The target is a carrier domain-containing protein from Streptomycetaceae.

Target sequence: MSVAFNLLMQILMETFGLPKRNLHPDATFAELEMDSLSLTELSVLIEEHTGLQMSPFRVKITLTEAADLVDDAADEYLDRMAAAEQEQQRVATARARA

Starting nanobody, numbered sequentially along the chain: QVQLVESGGGLVQPGGSLRLSCVASGFTFFLFSISDMGWFRQAPGKEREGLSRIGGGDSGTTSYSDSVKGRFTISRDNAKNTVYLQMNSLKPEDTAVYYCARVTGDGFYDDGEHYWGQGTQVTVSS

Backbone model:
Amino acid sequence: MSVAFNLLMQILMETFGLPKRNLHPDATFAELEMDSLSLTELSVLIEEHTGLQMSPFRVKITLTEAADLVDDAADEYLDRMAAAEQEQQRVATARARA
Amino acid sequence: QVQLVESGGGLVQPGGSLRLSCVASGFTFFLFSISDMGWFRQAPGKEREGLSRIGGGDSGTTSYSDSVKGRFTISRDNAKNTVYLQMNSLKPEDTAVYYCARVTGDGFYDDGEHYWGQGTQVTVSS
Repeated sequence: MSVAFNLLMQILMETFGLPKRNLHPDATFAELEMDSLSLTELSVLIEEHTGLQMSPFRVKITLTEAADLVDDAADEYLDRMAAAEQEQQRVATARARA
Repeated sequence: QVQLVESGGGLVQPGGSLRLSCVASGFTFFLFSISDMGWFRQAPGKEREGLSRIGGGDSGTTSYSDSVKGRFTISRDNAKNTVYLQMNSLKPEDTAVYYCARVTGDGFYDDGEHYWGQGTQVTVSS
């Protein structure tokens, strides 16, 4: 199981009180009886643990699909950080040479 | 702000061993855990050379260049935001500044732009 999937499992069990036996990779949030308000709360909790600002999940996606979306968001965030850091290094190098 | 700091370099005799560490600060545990990390080196007058890559997540998939395969071992401790390079059977040609990086793109070597640490000197000499 991915790091993202394990994080989702932890939050769903600890904060939402969902039984572990219901948390299959193929389970949807609709099957877990979560509504849009709960999914908004879930997105805030994910941000608290990861630093990632995410849109709330749709009720029809599976836990695996949600974990994949978290992974995708992390990759995008890390790529933006890397680009900003490389620009900072480029500017610092140019100024030191001047 | 993300920072990679290498340590553990030094002077060692041929056939000796060193263990390098790379600590990443400015990453959450989650973001570090999913990041691909790598070790590279650069000797004076030479191009930077990719040595090893370790995959993010629980896969732990590792890759090695032919020059170090069998002698070097990459590992990670995600709880400490740290990547290691165990270097055994060191040779004078291993003398270089060693860098860790967050590896981007598909390439093992320099296929993409990476975020680099400051480096740690390894000198293998009699």

Every structure and effect described here is a computed prediction, and none comes from measurement.

## Mutant 1

What does F27M/T28I do to the starting design?

Prediction: It is expected to weaken binding, so the start remains the incumbent. In the binder's CDR1, F27 rests on target L78 and T28 hydrogen-bonds to the backbone of target T50. Isoleucine lacks threonine's hydroxyl, which may matter, but the mutant has no reliable pose to inspect.

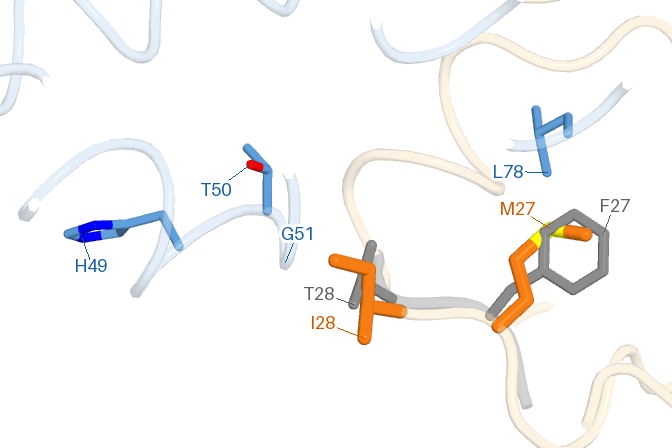
F27M/T28I near target T50 and L78, with old side chains gray, new ones orange and target residues blue. Only one of the repeated predictions is pictured each time, with dashes for its possible hydrogen bonds; only those that persist from model to model count as bonds in the text.

## Mutant 2

How does V103A, in CDR3, fare?

Prediction: Its computed effect is neutral, and the incumbent stays. Neither valine nor alanine keeps up a contact with the target, which probably explains the indifference.

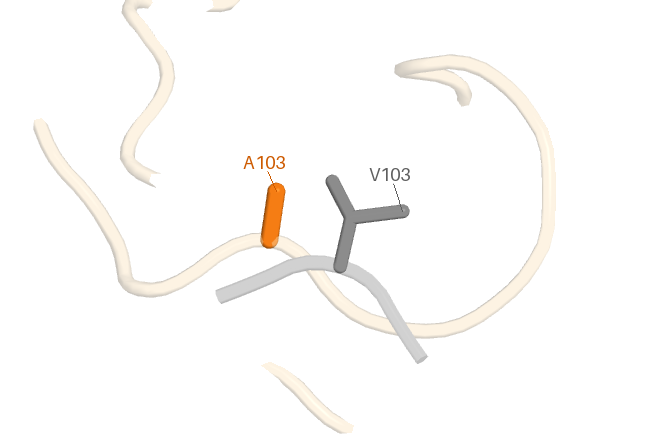
V103A, with no target residue near enough to draw.

## Mutant 3

What follows from F30L/R102W/Y115K?

Prediction: The set is predicted to be strongly deleterious and is dropped. In the incumbent, F30 lies against target V3, A4, T50 and V70, while binder R102 hydrogen-bonds to the backbone of target L78 and binder Y115 leans on target E85. The mutant cannot be placed reliably, and no single change can be blamed.

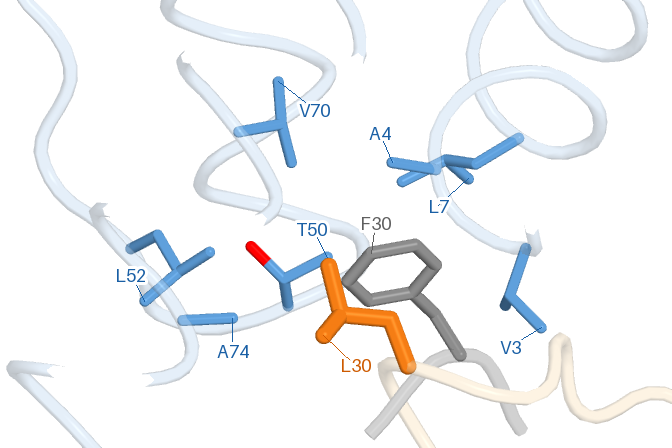
F30L among target V3, A4, T50 and V70.

## Mutant 4

How does F30E/I34W compare with the incumbent?

Prediction: It is expected to be a weaker binder. Its pose is uncertain, but glutamate would put a charge in the largely nonpolar site of binder F30, and tryptophan may crowd the spot where binder I34 meets target V3 and L78.

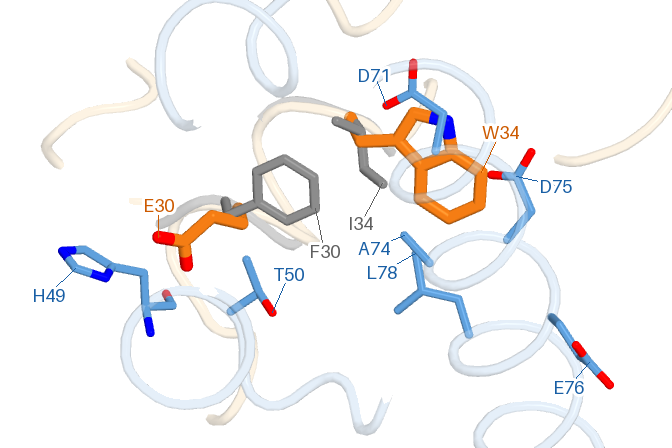
F30E/I34W overlaid on the incumbent's pose, near target T50, A74 and L78.

## Mutant 5

What is the effect of S33L/T104R?

Prediction: The pair is predicted to strengthen binding, and this mutant becomes the incumbent. Binder S33 only grazes target V3, whereas leucine packs against it. Binder T104 hardly reaches target D79, whereas the longer, positive arginine forms salt bridges with target D75 and D79. Binder F30 also gains target L7. Both changes suit their surroundings, so neither earns sole credit.

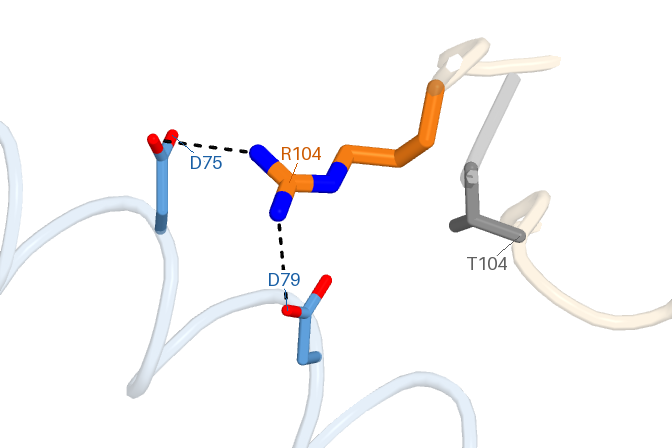
T104R beside target D75 and D79.

## Mutant 6

What does Y109P/E113Y do in CDR3?

Prediction: The predicted effect is negative, and neither change is kept. Binder position 109 has no lasting target contact either way, and position 113 loses only a faint brush with target D79. These contacts do not explain the result.

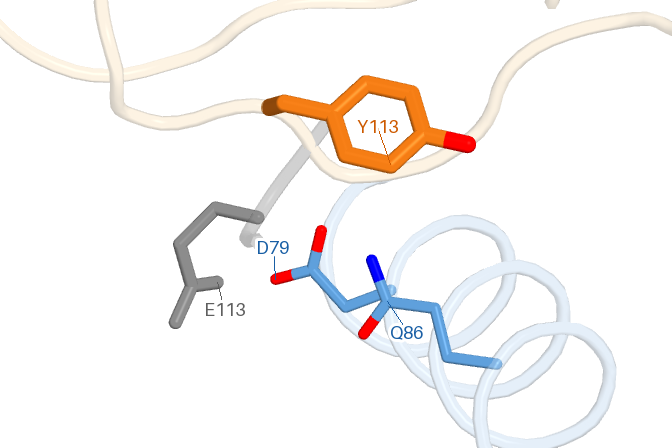
E113Y near target D79 and Q86.

## Mutant 7

How does the binder respond to F27P/L31F/L33F?

Prediction: Modelled binding weakens greatly, so the incumbent stands. Its F27 touches target L78, its L31 fits against target L52, A74 and Y77, and its L33 covers target V3. No dependable pose emerges for the mutant. Proline may distort CDR1, and the new rings may be too bulky despite being hydrophobic.

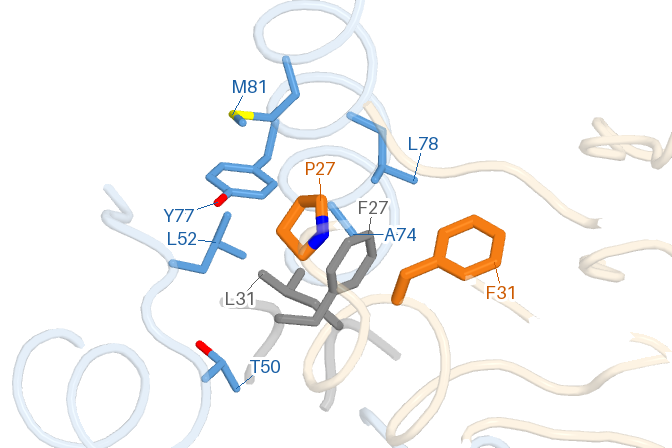
F27P and L31F near target L52, A74, Y77 and L78.

## Mutant 8

What happens with T28R/F30K/R102F?

Prediction: This is expected to be a much weaker binder and is discarded. It removes the hydroxyl that bonds to target T50, the ring in the target's nonpolar patch, and an arginine that now pairs with target D79. Burying lysine could also be costly, though the mutant's placement is unresolved.

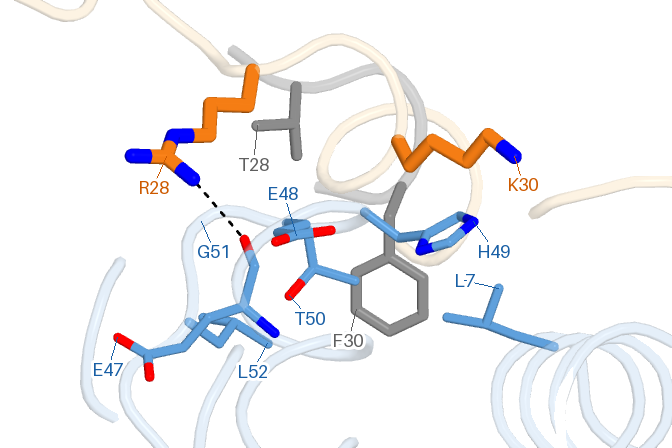
T28R and F30K near target L7, H49 and T50.

## Mutant 9

What does Y115R do on its own?

Prediction: It is predicted to be strongly deleterious and is not kept. The incumbent's Y115 lies on target M81 and A82. The mutant has no trustworthy pose, but a charged side chain plausibly suits this nonpolar stretch of helix poorly.

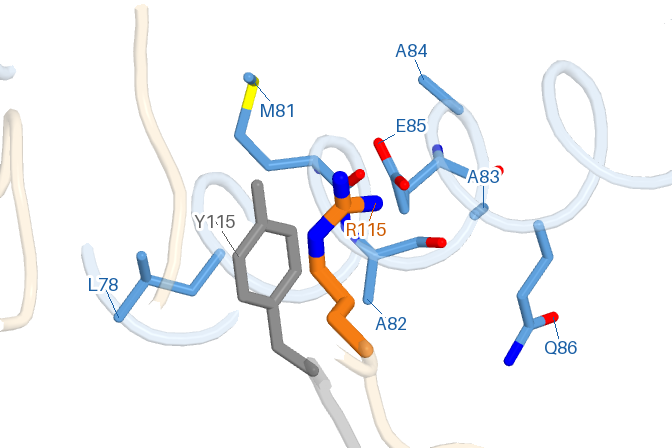
Y115R overlaid on the incumbent's pose, near target M81, A82 and E85.

## Mutant 10

How does T28L/G112Y fare?

Prediction: The predicted effect is strongly negative, leaving the incumbent in place. Binder T28 hydrogen-bonds to target T50, and the backbone of binder G112 to target Q86. Leucine cannot make the former bond, and replacing flexible glycine may disturb the latter. With no settled pose, both remain inferences.

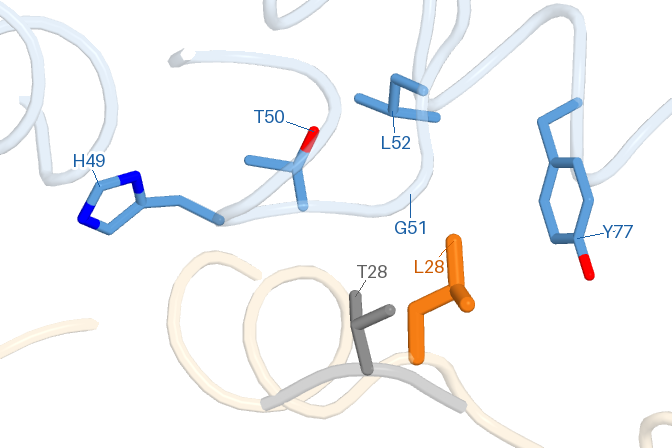
T28L near target H49, T50 and G51.

## Mutant 11

What is expected of D58K, in CDR2?

Prediction: It is predicted to weaken binding greatly and is dropped. Binder D58 only skims target N6, and the mutant cannot be positioned with confidence. So slight a contact does not account for so large an effect.

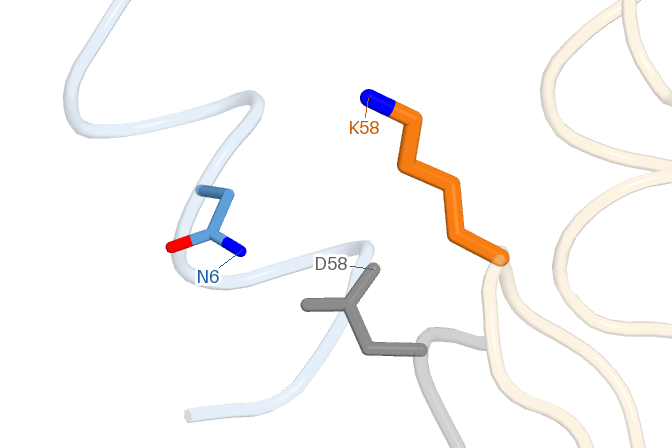
D58K overlaid on the incumbent's pose, near target N6.

## Mutant 12

What results from L31R/D58I?

Prediction: A much weaker binder is expected, and the incumbent holds. Arginine would bring charge to where binder L31 nestles against target L52, A74 and Y77. However, the pose is uncertain, and replacing binder D58 is already unfavorable in mutant 11, so either change could be responsible.

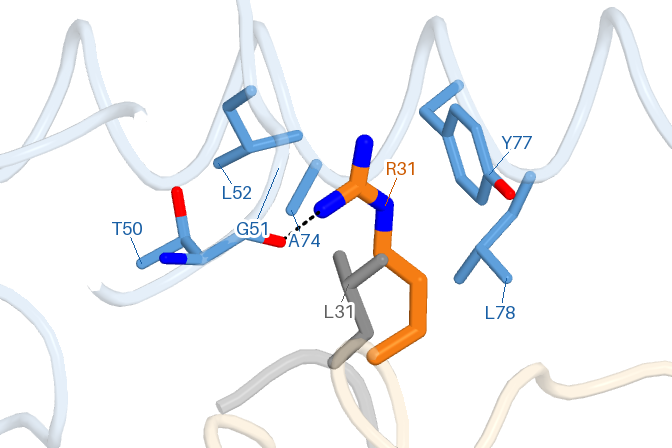
L31R among target L52, A74 and Y77.

## Mutant 13

What does F29S do in CDR1?

Prediction: It is predicted to be strongly beneficial, giving a new incumbent. Neither side chain holds a contact with the target. Elsewhere, binder Y115 gains target L78, while binder T28 stops packing on target T50, binder F30 leaves target A4, and binder R102 loses its salt bridge to target D79. The contacts do not explain the gain; an effect on the loop's shape is one possibility.

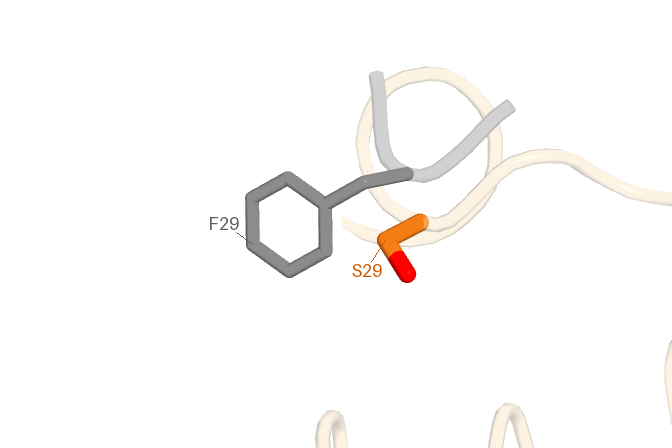
F29S, with no target residue close enough to show.

## Mutant 14

How does L33V/R102I/Y115I compare?

Prediction: It is expected to be a stronger binder and takes over as incumbent. Binder V33 still meets target V3, and binder I115 keeps target M81 and A82 but not L78. Binder I102 gives up arginine's contact with target L78 and its salt bridge, by now with target D75.

The pose shifts. Binder T28 and F30 regain their lost packing, binder L31 leaves target L78, and binder R104 packs against target L78 instead of D75 while keeping its salt bridges. Compact hydrophobic side chains seem sufficient at 33 and 115, but no change is isolated.

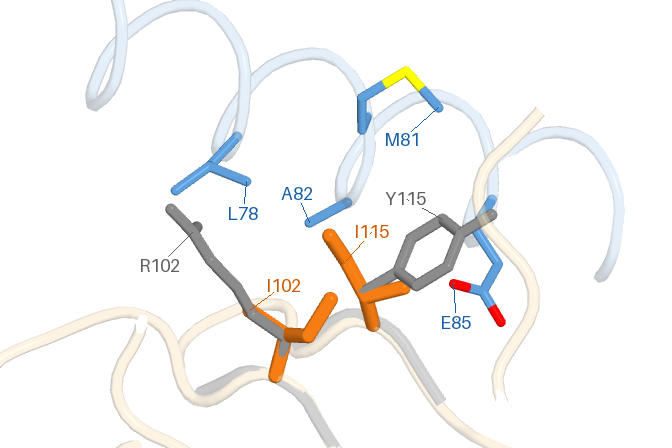
R102I and Y115I near target L78, M81 and A82, with the old binder overlaid on the new pose.

## Mutant 15

What is the effect of S35D?

Prediction: The predicted effect is strongly negative, so serine stays. Both side chains only brush target L78. Binder R104 gains a hydrogen bond to the backbone of target D75, but binder F30 loses target L7 and binder E113 loses target Q86. An added negative charge may be unwelcome near this acidic helix, although no direct repulsion appears.

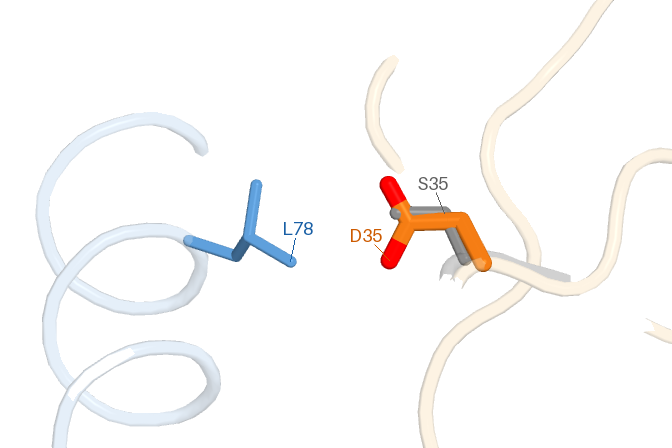
S35D beside target L78.

## Mutant 16

What follows from G57P/R104M/E113D?

Prediction: The set is predicted to weaken binding sharply and is discarded. Methionine cannot keep the salt bridges to target D75 and D79. Binder E113 lies along target A82 and Q86 and pairs with target R90, which a shorter aspartate may not reach. Binder G57 scarcely meets target V3. Without a reliable pose, the cause stays open.

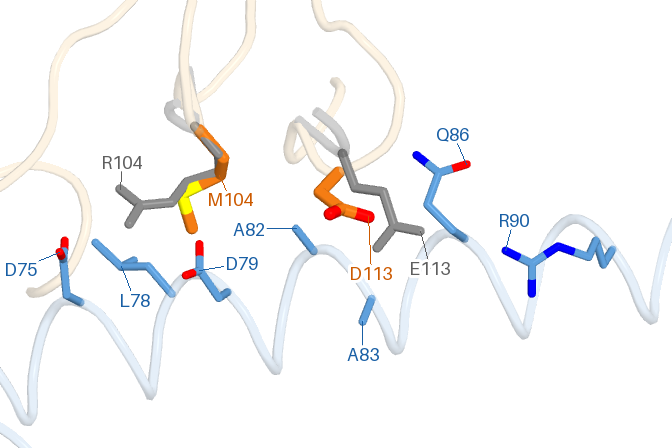
R104M and E113D overlaid on the incumbent's pose, near target D75, D79, Q86 and R90.

## Mutant 17

How does F27N fare?

Prediction: It is predicted to be deleterious, and phenylalanine is retained. The small, polar asparagine loses the ring's contact with target L78, and binder V2 comes off target M81. New packing of binder T28 on target H49 and binder I115 on target L78 apparently fails to compensate.

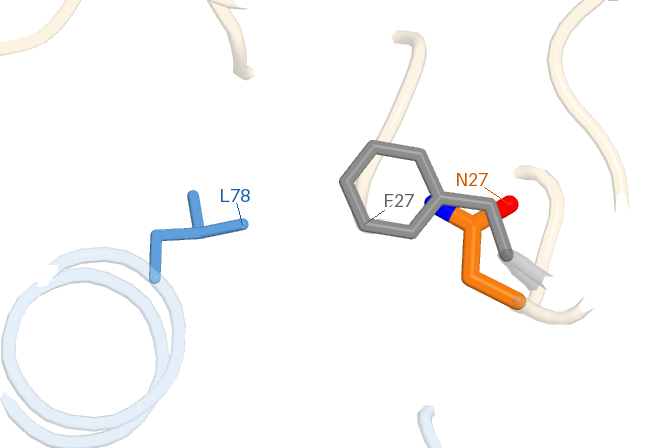
F27N beside target L78.

## Mutant 18

What happens with L31M/G57M/R104W?

Prediction: A much weaker binder is expected, so the incumbent remains. Binder M31 adds target L52 and L78 to its contacts, and binder M57 reaches target V3. Binder W104 lies over target D75, L78 and D79 without salt bridges, while the binder's acidic D58 and E113 approach target D71 and D79, respectively. Extra packing seems unable to offset poorer charge pairing.

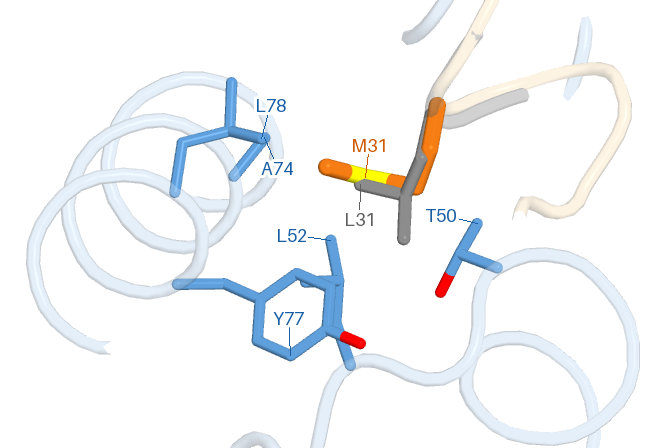
L31M among target L52, A74, Y77 and L78.

## Mutant 19

What does I34V/R104E do?

Prediction: It is predicted to be strongly deleterious and is not adopted. Binder V34 keeps the contact with target V3. Binder E104 still touches target L78, but loses the salt bridges and sets a negative charge beside target D79. Charge reversal is the likelier cause, though it is not tested alone.

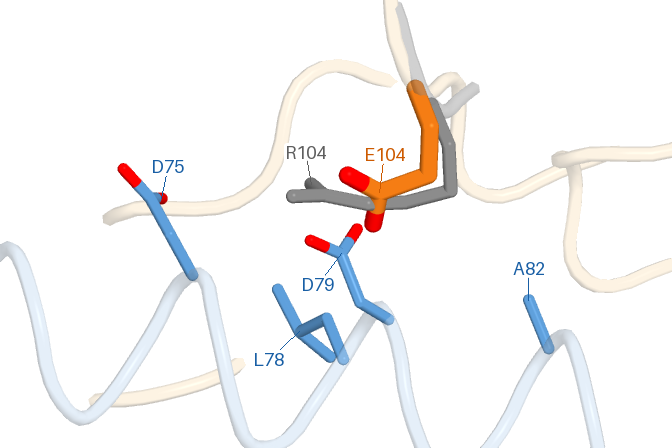
R104E near target D75, L78 and D79.

## What the target favors

The best design is mutant 14, which carries F29S/S33V/R102I/T104R/Y115I relative to the start. It is expected to be a much stronger binder, and its interface is modelled with confidence.

Final sequence: QVQLVESGGGLVQPGGSLRLSCVASGFTSFLFVISDMGWFRQAPGKEREGLSRIGGGDSGTTSYSDSVKGRFTISRDNAKNTVYLQMNSLKPEDTAVYYCAIVRGDGFYDDGEHIWGQGTQVTVSS

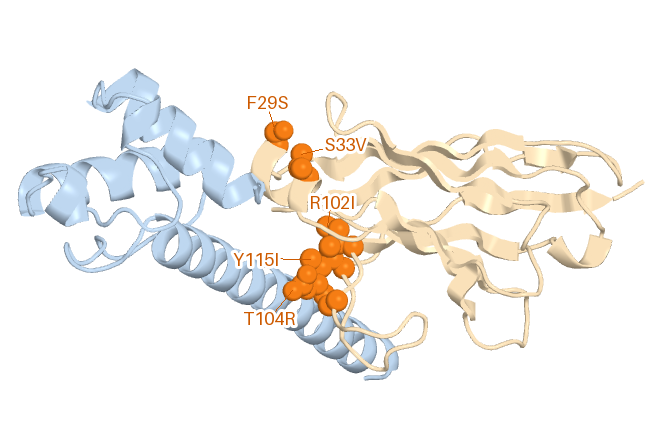
The final complex, with the target pale blue, the binder pale orange and side chains that differ from the start as orange spheres.

The predictions favor a largely hydrophobic CDR1 face. Binder F27 covers target L78, binder F30 fills the patch of target V3, A4, L7, T50 and V70, and binder L31 meets target A74 and Y77. Aliphatic side chains at binder 33 and 34 suit target V3, and binder T28 supplies a hydrogen bond to the backbone of target T50. At binder 29, which makes no lasting contact, serine is preferred to phenylalanine.

In CDR3, they favor complementary charges, with binder R104 facing target D75 and D79 and binder E113 facing target R90, plus a nonpolar side chain at binder 115 for target M81 and A82.

Single changes argue against asparagine at binder 27, aspartate at 35, lysine at 58 and arginine at 115. Combined changes suggest, less firmly, avoiding charge at binder 30 and 31 and leaving T28 and R104 intact.